# Substitutions in an antibody Fv against a DUF4926 domain-containing protein

The starting design is an antibody Fv that sits against strands, loops and a helical patch of its target, a DUF4926 domain-containing protein from Cytophagales.

Target sequence: MEKKFKLLDTVAILKEMPQHRVLSGQVGTIVEILSDVDYEVEFSDKNGETIAEFSVSADDLLLLHHSLEYSPK

Starting design: VH: EVQLQESGPSLVKPSQTLSLTCSVTGDSVSSYAWSWIRKFPGNKLEYMGYIAVSGSTYYHPSLKSRISITRDTSKNQYYLQLNSVTTEDTATYYCARYTLDYWGQGTSVTVSS VL: DIVLTQSPATLSVTPGDSVSLSCRASQSVLTNLHWYQQKSHESPRLLIKYITESMSGIPSRFSGSGSGTDFTLSINSVETEDFGMYFCQQRRRRSSTFGGGTKLEIK

In silico complex, binder last:
């Protein structure tokens, strides 16, 4: 079983979560791995304050790369 | 279906170590994060801590010096150790999946001389 | 060190009444507020996660509302099977605390 994301990965959420006041495309951080399909994601504002934290399916997340340098696998 | 069952002693003497086992069926203990919770006399619940999918552990700060949560994937079990117990540790102990959607039935533990 | 205060401690009602159970947090828990029912001699049961999300199989008469620090569990038309303890829980930053509970009992 392979995990799709790691702790502290930067991700974008691919769908709106109105109950959490999170828009599609908002950027979050993996803060816990719950299973191979569910992850706890933390969303912060521009000041670093947590504005939302909830579990998200891996299918609704996109891994973001914070480096500008291309490093082929 | 996921099922959890606590087992261990019902009576422990002060200063001893409380050791409990949670047997998990219907799911792999290595595929999820797992928690221990206790309920004191008077219906107060305390979240004790969890073991993450990675094997890392996280504990309630008031218990951090005395608690250990471990697992054994070959037996599909995870464990609670609570050192140096006092009568204030008398409670019903529950194992549960981290999201608290599945709970064991609970096991009553009395700490008394 | 987030304290959850539930009120009232005991709520006595007749079946058919509608009730609201309060949970107040000492600081914001965002949407990380969950509700549990515990009947006599049973384990807790998760009713509602993230303030408003009902778990599968939970009767529609249960609903959650609130935001930030003030949260409510509502039960429309209480049934005899609903009597027992109700707890709120928060789970921020790998920390978790429970409220002190509300006992829902027959009048």
């Amino acid at each position: 079983m392979e995990k799709k994301f790691k702790l502290l990965d930067t991700v974008a959420i691919l769908k709106e979560m109105p109950q959490h006041r999170v828009l599609s495309g908002q950027v979050g951080t993996i803060v816990e791995i719950l299973s191979d399909v569910d992850y706890e994601v933390e969303f912060s504002d521009k000041n670093g304050e947590t504005i939302a934290e909830f579990s998200v399916s891996a299918d609704d997340l996109l891994l973001l790369h914070h480096s500008l340098e291309y490093s082929p696998k | 279906e996921v099922q959890l069952q606590e087992s261990g002693p019902s009576l422990v003497k002060p200063s001893q170590t409380l050791s409990l086992t949670c047997s998990v069926t219907g799911d792999s203990v290595s595929s999820y994060a797992w928690s221990w919770i206790r309920k004191f006399p008077g219906n107060k619940l305390e979240y004790m801590g969890y073991i993450a999918v990675s094997g890392s552990t996280y504990y309630h700060p008031s218990l951090k010096s005395r608690i250990s949560i471990t697992r054994d994937t070959s037996k599909n079990q995870y464990y609670l150790q609570l050192n140096s117990v006092t009568t204030e540790d008398t409670a019903t102990y529950y194992c549960a999946r981290y999201t608290l959607d599945y709970w064991g039935q609970g096991t009553s533990v009395t700490v008394s001389s | 060190d987030i304290v959850l205060t539930q009120s009232p401690a005991t709520l006595s009602v007749t079946p058919g009444d509608s009730v609201s159970l309060s949970c107040r947090a000492s600081q914001s828990v965002l949407t990380n507020l969950h509700w549990y029912q515990q009947k006599s001699h049973e384990s807790p049961r998760l009713l509602i996660k993230y303030i408003t999300e009902s778990m599968s199989g939970i009767p529609s008469r249960f609903s959650g509302s609130g935001s930030g620090t003030d949260f409510t569990l509502s039960i429309n038309s209480v049934e005899t099977e609903d009597f027992g303890m109700y707890f709120c829980q928060q789970r921020r930053r790998r920390s978790s605390t429970f409220g002190g509970g509300t006992k829902l009992e027959i009048k």

All structures and binding outcomes here are computed, not measured. Numbering is sequential along each chain and follows no antibody scheme.

Heavy-chain Y32, V53 and Y98 rest against the target stretch from I33 to S35, while heavy-chain Y50 hydrogen-bonds to target E32. Light-chain R94 forms a salt bridge with that same glutamate.

Light-chain L30 lies on target T50, I51 and A52. Light-chain Y50 meets target H20 and F54 and hydrogen-bonds to the backbone of target S55. Light-chain T31, N32 and E53 hydrogen-bond, respectively, to the target's H20, E53 backbone and Q19.

Each candidate is compared with the baseline, the best design so far.

## Heavy-chain S to L at position 31

Is binding lost with heavy-chain S to L at position 31?

Prediction: No, it's preserved.

This CDR-H1 serine only grazes target M1, L34 and S35, and leucine similarly grazes L34, S35 and D36. The added hydrophobic bulk seems to find no firm seat. Serine stays.

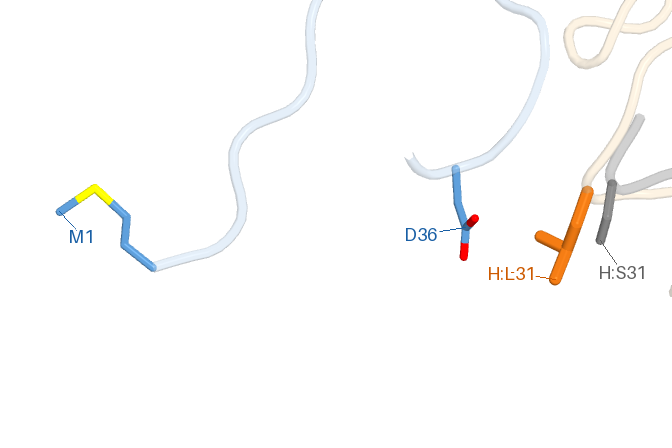
Heavy-chain S to L at position 31 near target M1 and D36, with the old side chain gray, the new orange and target residues blue. Only one of the repeated predictions is pictured each time, with dashes for its possible hydrogen bonds; the text follows the consensus of the predictions, so the two can differ.

## Heavy-chain Y to S at position 32

Is binding enhanced by heavy-chain Y to S at position 32?

Prediction: Yes, enhanced.

Tyrosine rests on target S35, whereas serine just brushes L34 and S35. Elsewhere, light-chain Y50 gains packing against target S55, and light-chain E53 loses its bond to target Q19. A smaller residue may let the Fv settle better. This becomes the baseline.

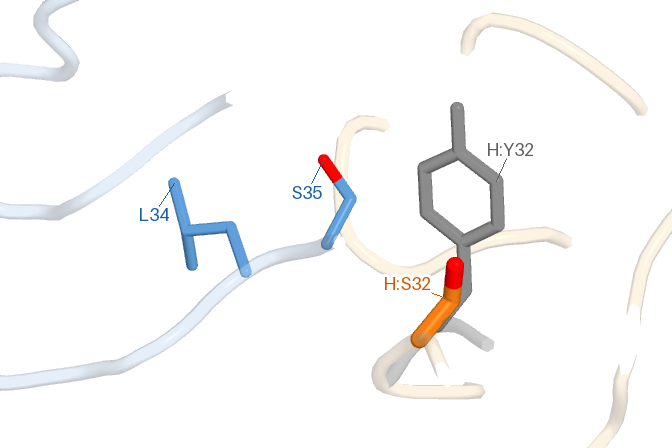
Heavy-chain Y to S at position 32, with target L34 and S35.

## Light-chain Y to F at position 50

What's the likely effect of light-chain Y to F at position 50?

Prediction: Likely a large loss in binding.

The CDR-L2 ring still meets target H20, F54 and S55, but its hydrogen bonds to target Q19 and the S55 backbone disappear. Light-chain E53 regains its Q19 bond, evidently too little to compensate. Tyrosine's hydroxyl appears important and is retained.

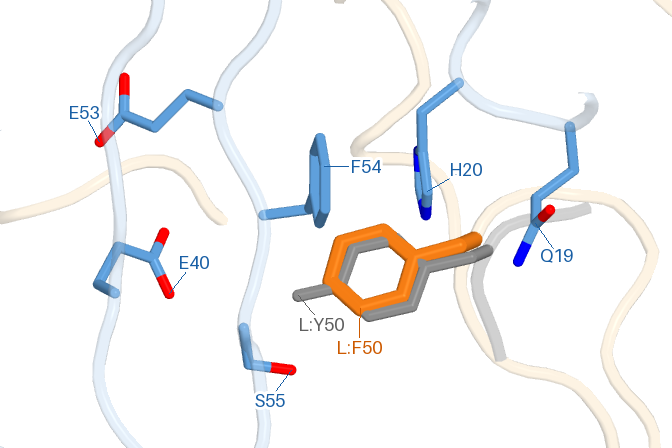
Light-chain Y to F at position 50, with target Q19, H20, E40, E53, F54 and S55.

## Heavy-chain S to H at position 32

Would heavy-chain S to H at position 32 make the Fv bind differently from the baseline?

Prediction: Yes, more weakly.

Histidine presses on target S35 as tyrosine does, and light-chain Y50 loses its packing against target S55. This suggests again that bulk here costs contact elsewhere. Serine stays.

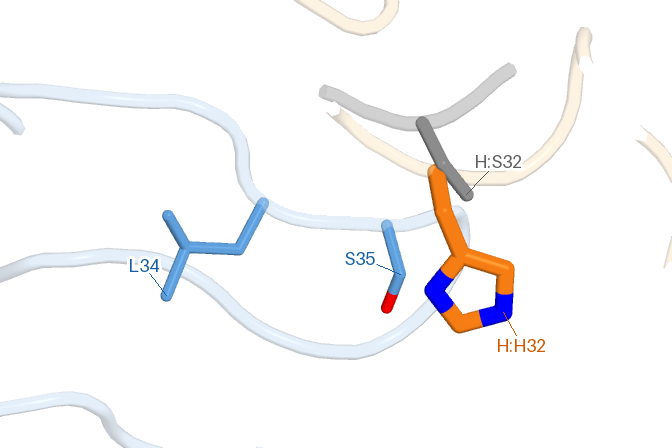
Heavy-chain S to H at position 32, with target L34 and S35.

## Light-chain T to S at position 52

Is binding diminished with light-chain T to S at position 52?

Prediction: No, it is undiminished.

This CDR-L2 threonine hydrogen-bonds to target Q19, which serine hardly reaches. That bond seems to contribute little. The baseline keeps threonine.

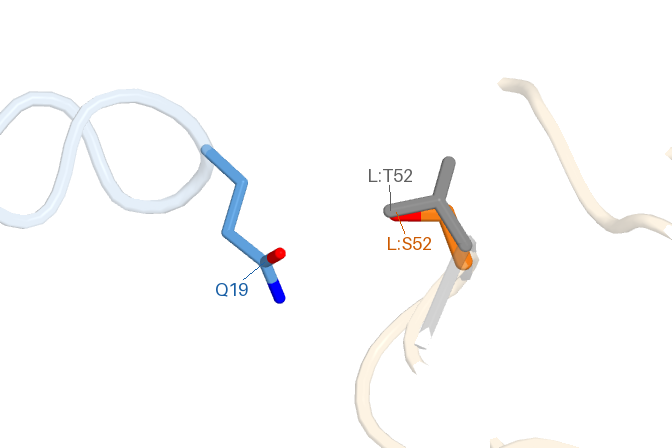
Light-chain T to S at position 52, with target Q19.

## Light-chain R to V at position 93

Is binding lost with light-chain R to V at position 93?

Prediction: Yes, binding declines sharply.

This CDR-L3 arginine forms salt bridges with target E42 and E53. With valine, the Fv cannot be placed reliably, plausibly because those acids lose a positive partner. Arginine stays.

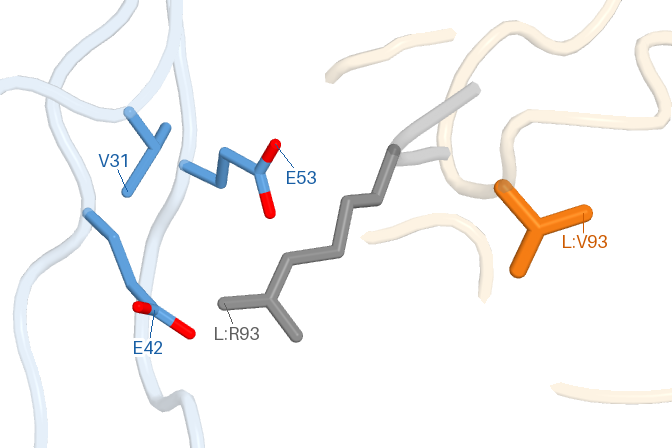
Light-chain R to V at position 93, overlaid on the earlier pose, with target V31, E42 and E53.

## Light-chain L to V at position 30

Is binding enhanced by light-chain L to V at position 30?

Prediction: Yes, enhanced.

In the baseline, this CDR-L1 leucine covers target I51 and A52; valine also reaches T50. Heavy-chain S31 gains a hydrogen bond to target D36, and heavy-chain V53 and T99 meet target S35 and L34, respectively. Light-chain T31 and Y50 lose contacts with target H20. The shorter side chain may allow a better overall fit. Valine is carried forward.

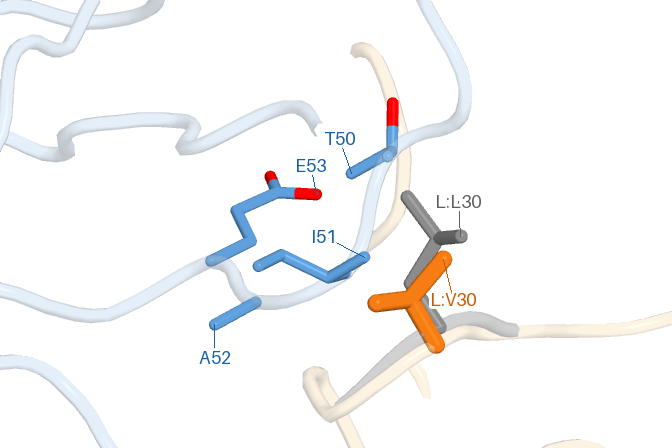
Light-chain L to V at position 30, the old binder overlaid on the new pose, with target T50, I51, A52 and E53.

## Light-chain Y to H at position 50

What's the likely effect of light-chain Y to H at position 50?

Prediction: Likely a large loss in binding.

Tyrosine now lies against target E40, E53, F54 and S55, hydrogen-bonding to E40 and the S55 backbone. Histidine yields no dependable placement, perhaps because it is too short to span those partners. Tyrosine stays.

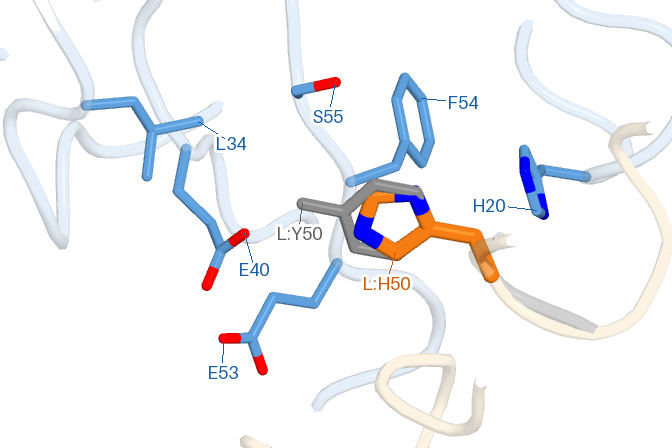
Light-chain Y to H at position 50, overlaid on the earlier pose, with target H20, L34, E40, E53, F54 and S55.

## Heavy-chain S to I at position 32

Would heavy-chain S to I at position 32 make the Fv bind any differently?

Prediction: Yes, far more weakly.

Isoleucine makes fuller contact with target L34 and S35 than serine does. However, heavy-chain A33 loses its backbone hydrogen bond with L34, and heavy-chain V53 comes off S35. Branched bulk probably props the surfaces apart. Serine stays.

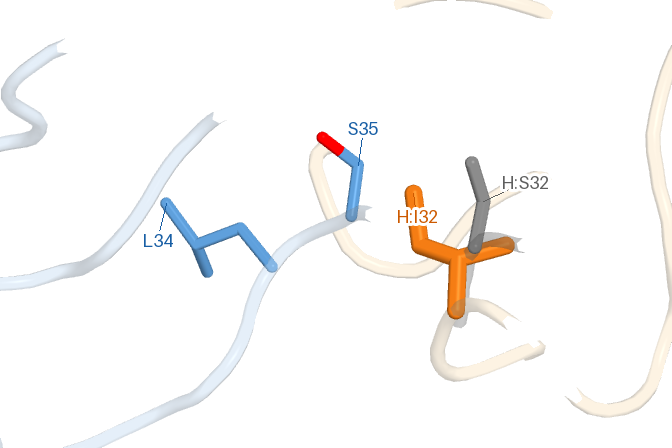
Heavy-chain S to I at position 32, with target L34 and S35.

## Heavy-chain Y to R at position 98, light-chain T to F at position 52

Is binding diminished with heavy-chain Y to R at position 98 plus light-chain T to F at position 52?

Prediction: No; it is enhanced.

In CDR-H3, arginine trades tyrosine's packing on target L34 for a salt bridge with target E32, which loses its bonds to heavy-chain Y50 and light-chain R94. Phenylalanine settles on target Q19 and H20, which threonine only skims, and adds a backbone hydrogen bond to Q19.

Charge pairing, broader packing or both could explain the gain. Both substitutions enter the baseline.

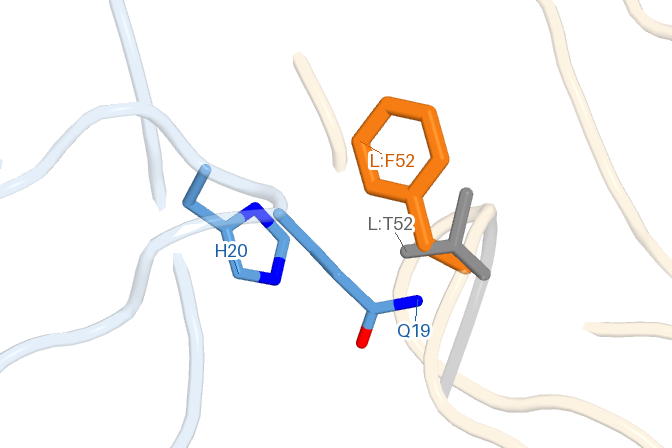
Light-chain T to F at position 52, with target Q19 and H20.

## Heavy-chain S to N at position 31 and V to F at position 53

Is binding lost with heavy-chain S to N at position 31 and V to F at position 53?

Prediction: No, it's preserved.

Asparagine keeps serine's packing and backbone bond with target D36 but drops the side-chain bond. In CDR-H2, phenylalanine adds D36 to valine's contacts with target I33 and S35. Heavy-chain S32 gains a bond to the target's L34 backbone. These changes may cancel, and neither substitution is kept.

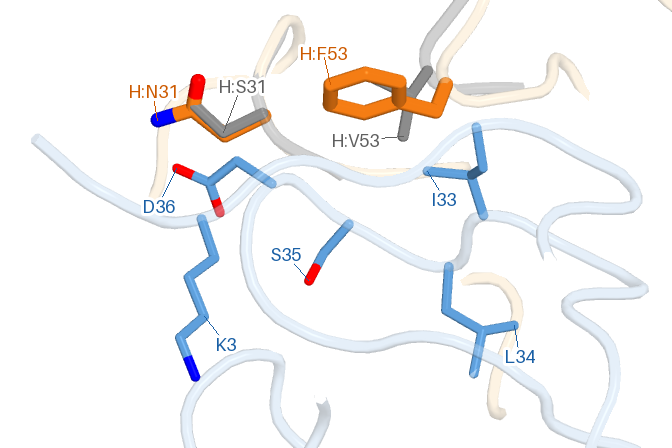
Heavy-chain S to N at position 31 and V to F at position 53, with target K3 and I33 through D36.

## Heavy-chain Y to G at position 50, light-chain Y to D at position 50

Is binding enhanced by heavy-chain Y to G at position 50 plus light-chain Y to D at position 50?

Prediction: No, diminished.

Glycine gives up a faint contact with target E32. Aspartate still touches target F54 but loses tyrosine's hydrogen bonds and puts negative charge beside target E40. Repulsion is a plausible cause, though glycine may contribute. Both tyrosines stay.

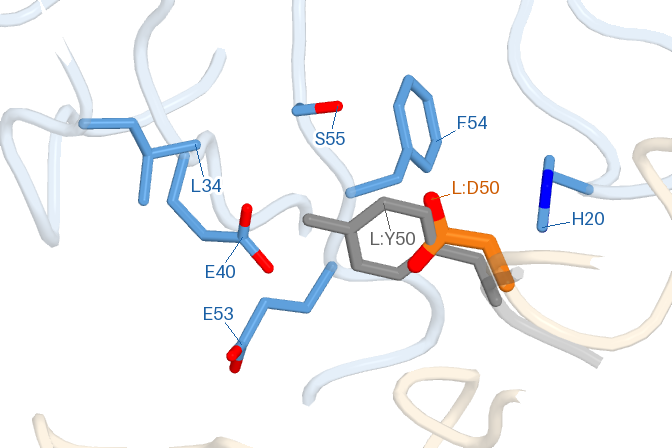
Light-chain Y to D at position 50, with target H20, L34, E40, E53, F54 and S55.

## Heavy-chain A to F at position 33

What's the likely effect of heavy-chain A to F at position 33?

Prediction: Likely a loss in binding.

Alanine's backbone bond with target L34 gives way to packing against target I33, L34 and S35. Heavy-chain S31 loses a bond to target D36, and heavy-chain V53 leaves I33. The ring probably disrupts CDR-H1's close approach. Alanine stays.

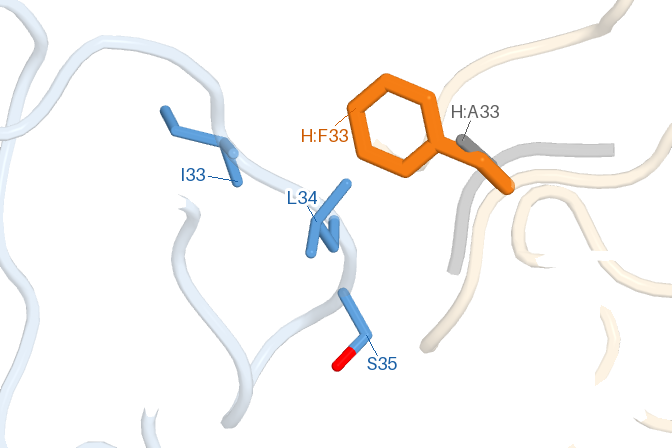
Heavy-chain A to F at position 33, with target I33, L34 and S35.

## Light-chain V to F at position 30 and T to H at position 31

Would light-chain V to F at position 30 and T to H at position 31 make the Fv bind differently?

Prediction: Yes, more weakly.

Phenylalanine covers the same target residues as valine. Histidine bonds to target H20 and reaches A52, but loses threonine's bond to the target's E53 backbone. Light-chain N32 also stops packing against that glutamate. Bulk at either position may be responsible. Neither is kept.

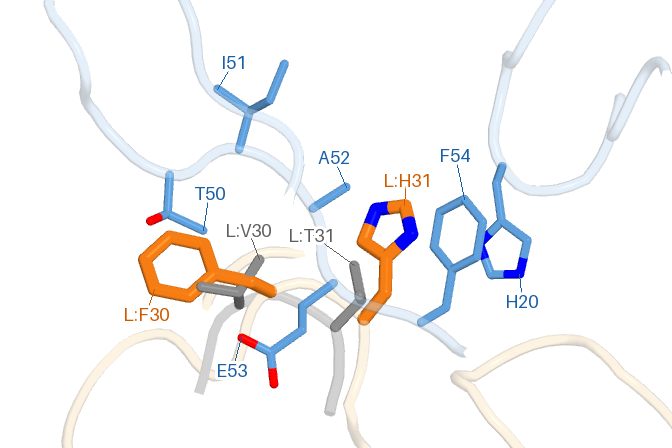
Light-chain V to F at position 30 and T to H at position 31, with target H20 and T50 through F54.

## Light-chain T to S at position 31

Is binding diminished with light-chain T to S at position 31?

Prediction: No, it is undiminished.

Serine loses packing against target H20 but keeps the bond to the target's E53 backbone, suggesting that threonine's hydroxyl matters more than its methyl. The baseline stands.

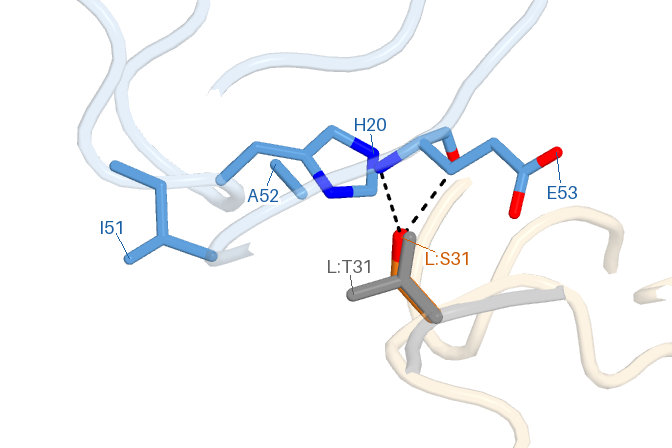
Light-chain T to S at position 31, with target H20, I51, A52 and E53.

## Light-chain Y to L at position 50 and R to N at position 93

Is binding lost with light-chain Y to L at position 50 and R to N at position 93?

Prediction: Yes, binding declines steeply.

Of tyrosine's contacts, leucine keeps only target F54. Arginine by now merely brushes target E32, and asparagine finds no stable partner. The contacts point toward the missing tyrosine, but the lost charge could also matter. Neither substitution is kept.

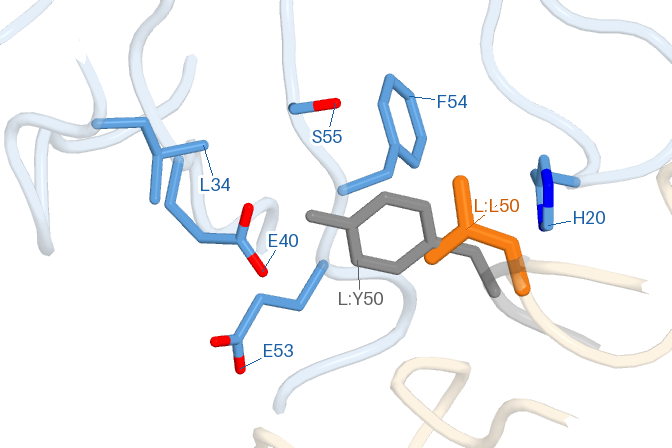
Light-chain Y to L at position 50, with target H20, L34, E40, E53, F54 and S55.

## Heavy-chain V to H at position 53, light-chain T to Y at position 31

Is binding enhanced by heavy-chain V to H at position 53 plus light-chain T to Y at position 31?

Prediction: No, greatly diminished.

The Fv shifts. Histidine abandons target I33 and S35 for glancing contact with D38, S55 and S57, while tyrosine meets target L8 instead of H20 and E53. Either larger residue may fit the earlier pose poorly. The baseline stands.

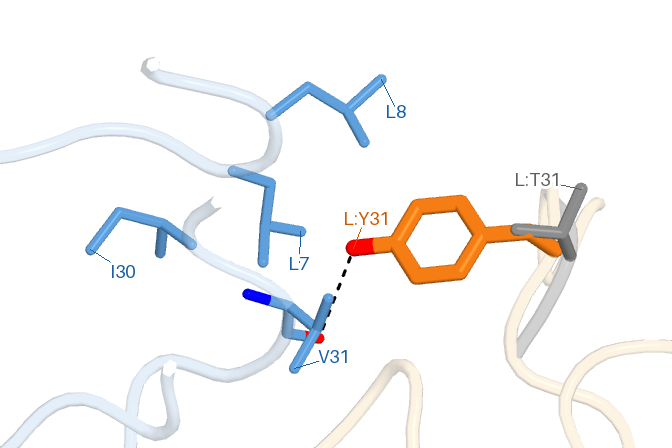
Light-chain T to Y at position 31, the old binder overlaid on the new pose, with target L7, L8, I30 and V31.

## Light-chain Y to I at position 50

What's the likely effect of light-chain Y to I at position 50?

Prediction: Likely a large loss in binding.

Isoleucine touches target H20 and F54, with a backbone bond to H20, but lacks tyrosine's bonds to target E40 and S55. Light-chain N32, F52 and E53 lose contacts too. Hydrophobic packing alone seems insufficient, and tyrosine stays.

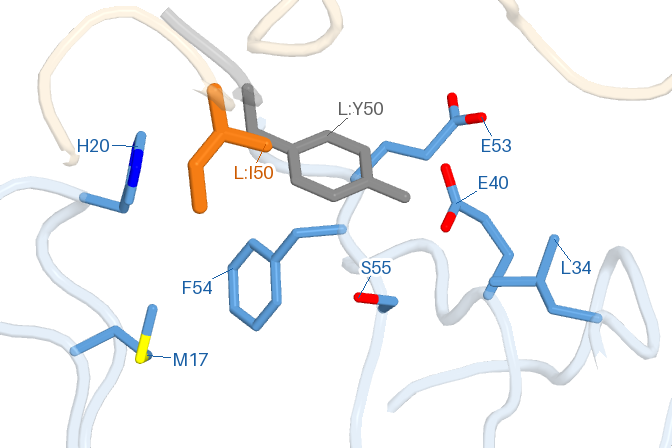
Light-chain Y to I at position 50, with target M17, H20, L34, E40, E53, F54 and S55.

## The final design and what the target favors

The best design carries heavy-chain Y to S at position 32 and Y to R at position 98, with light-chain L to V at position 30 and T to F at position 52. Its interface is confidently modelled, and it is predicted to bind far better than the start.

Final design: VH: EVQLQESGPSLVKPSQTLSLTCSVTGDSVSSSAWSWIRKFPGNKLEYMGYIAVSGSTYYHPSLKSRISITRDTSKNQYYLQLNSVTTEDTATYYCARRTLDYWGQGTSVTVSS VL: DIVLTQSPATLSVTPGDSVSLSCRASQSVVTNLHWYQQKSHESPRLLIKYIFESMSGIPSRFSGSGSGTDFTLSINSVETEDFGMYFCQQRRRRSSTFGGGTKLEIK

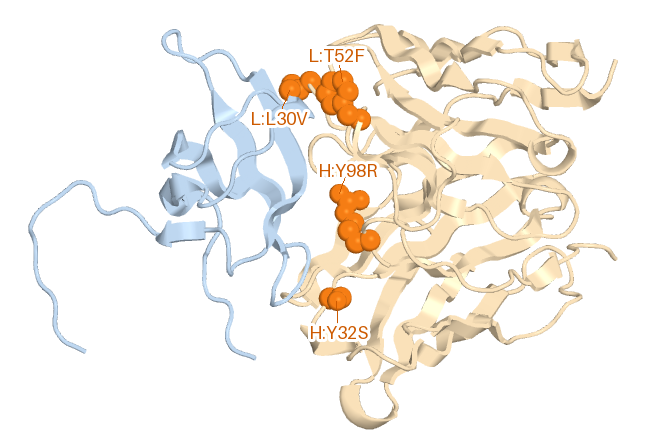
The final complex, with the target pale blue, the binder pale orange and substituted side chains as orange spheres.

The predictions most clearly favor tyrosine at light-chain position 50, whose ring lies against target F54 and whose hydroxyl appears to link target E40 and S55. Nearby, they favor compact valine at light-chain position 30 and threonine or serine at 31.

They also favor positive charge facing the target's glutamates. In the final model, light-chain R91 pairs with target E40, and light-chain R92 with target E42 and E53. Light-chain R93 seems worth keeping despite its marginal final contact. Heavy-chain R98, facing target E32, and light-chain F52, covering target Q19 and H20, are supported only as a pair.

Beside the target loop from L34 to D36, small heavy-chain S32 and A33 are favored, probably because they let the backbones hydrogen-bond. The predictions argue against adding bulk at those two positions, replacing light-chain Y50, or trading backbone hydrogen bonds for extra packing.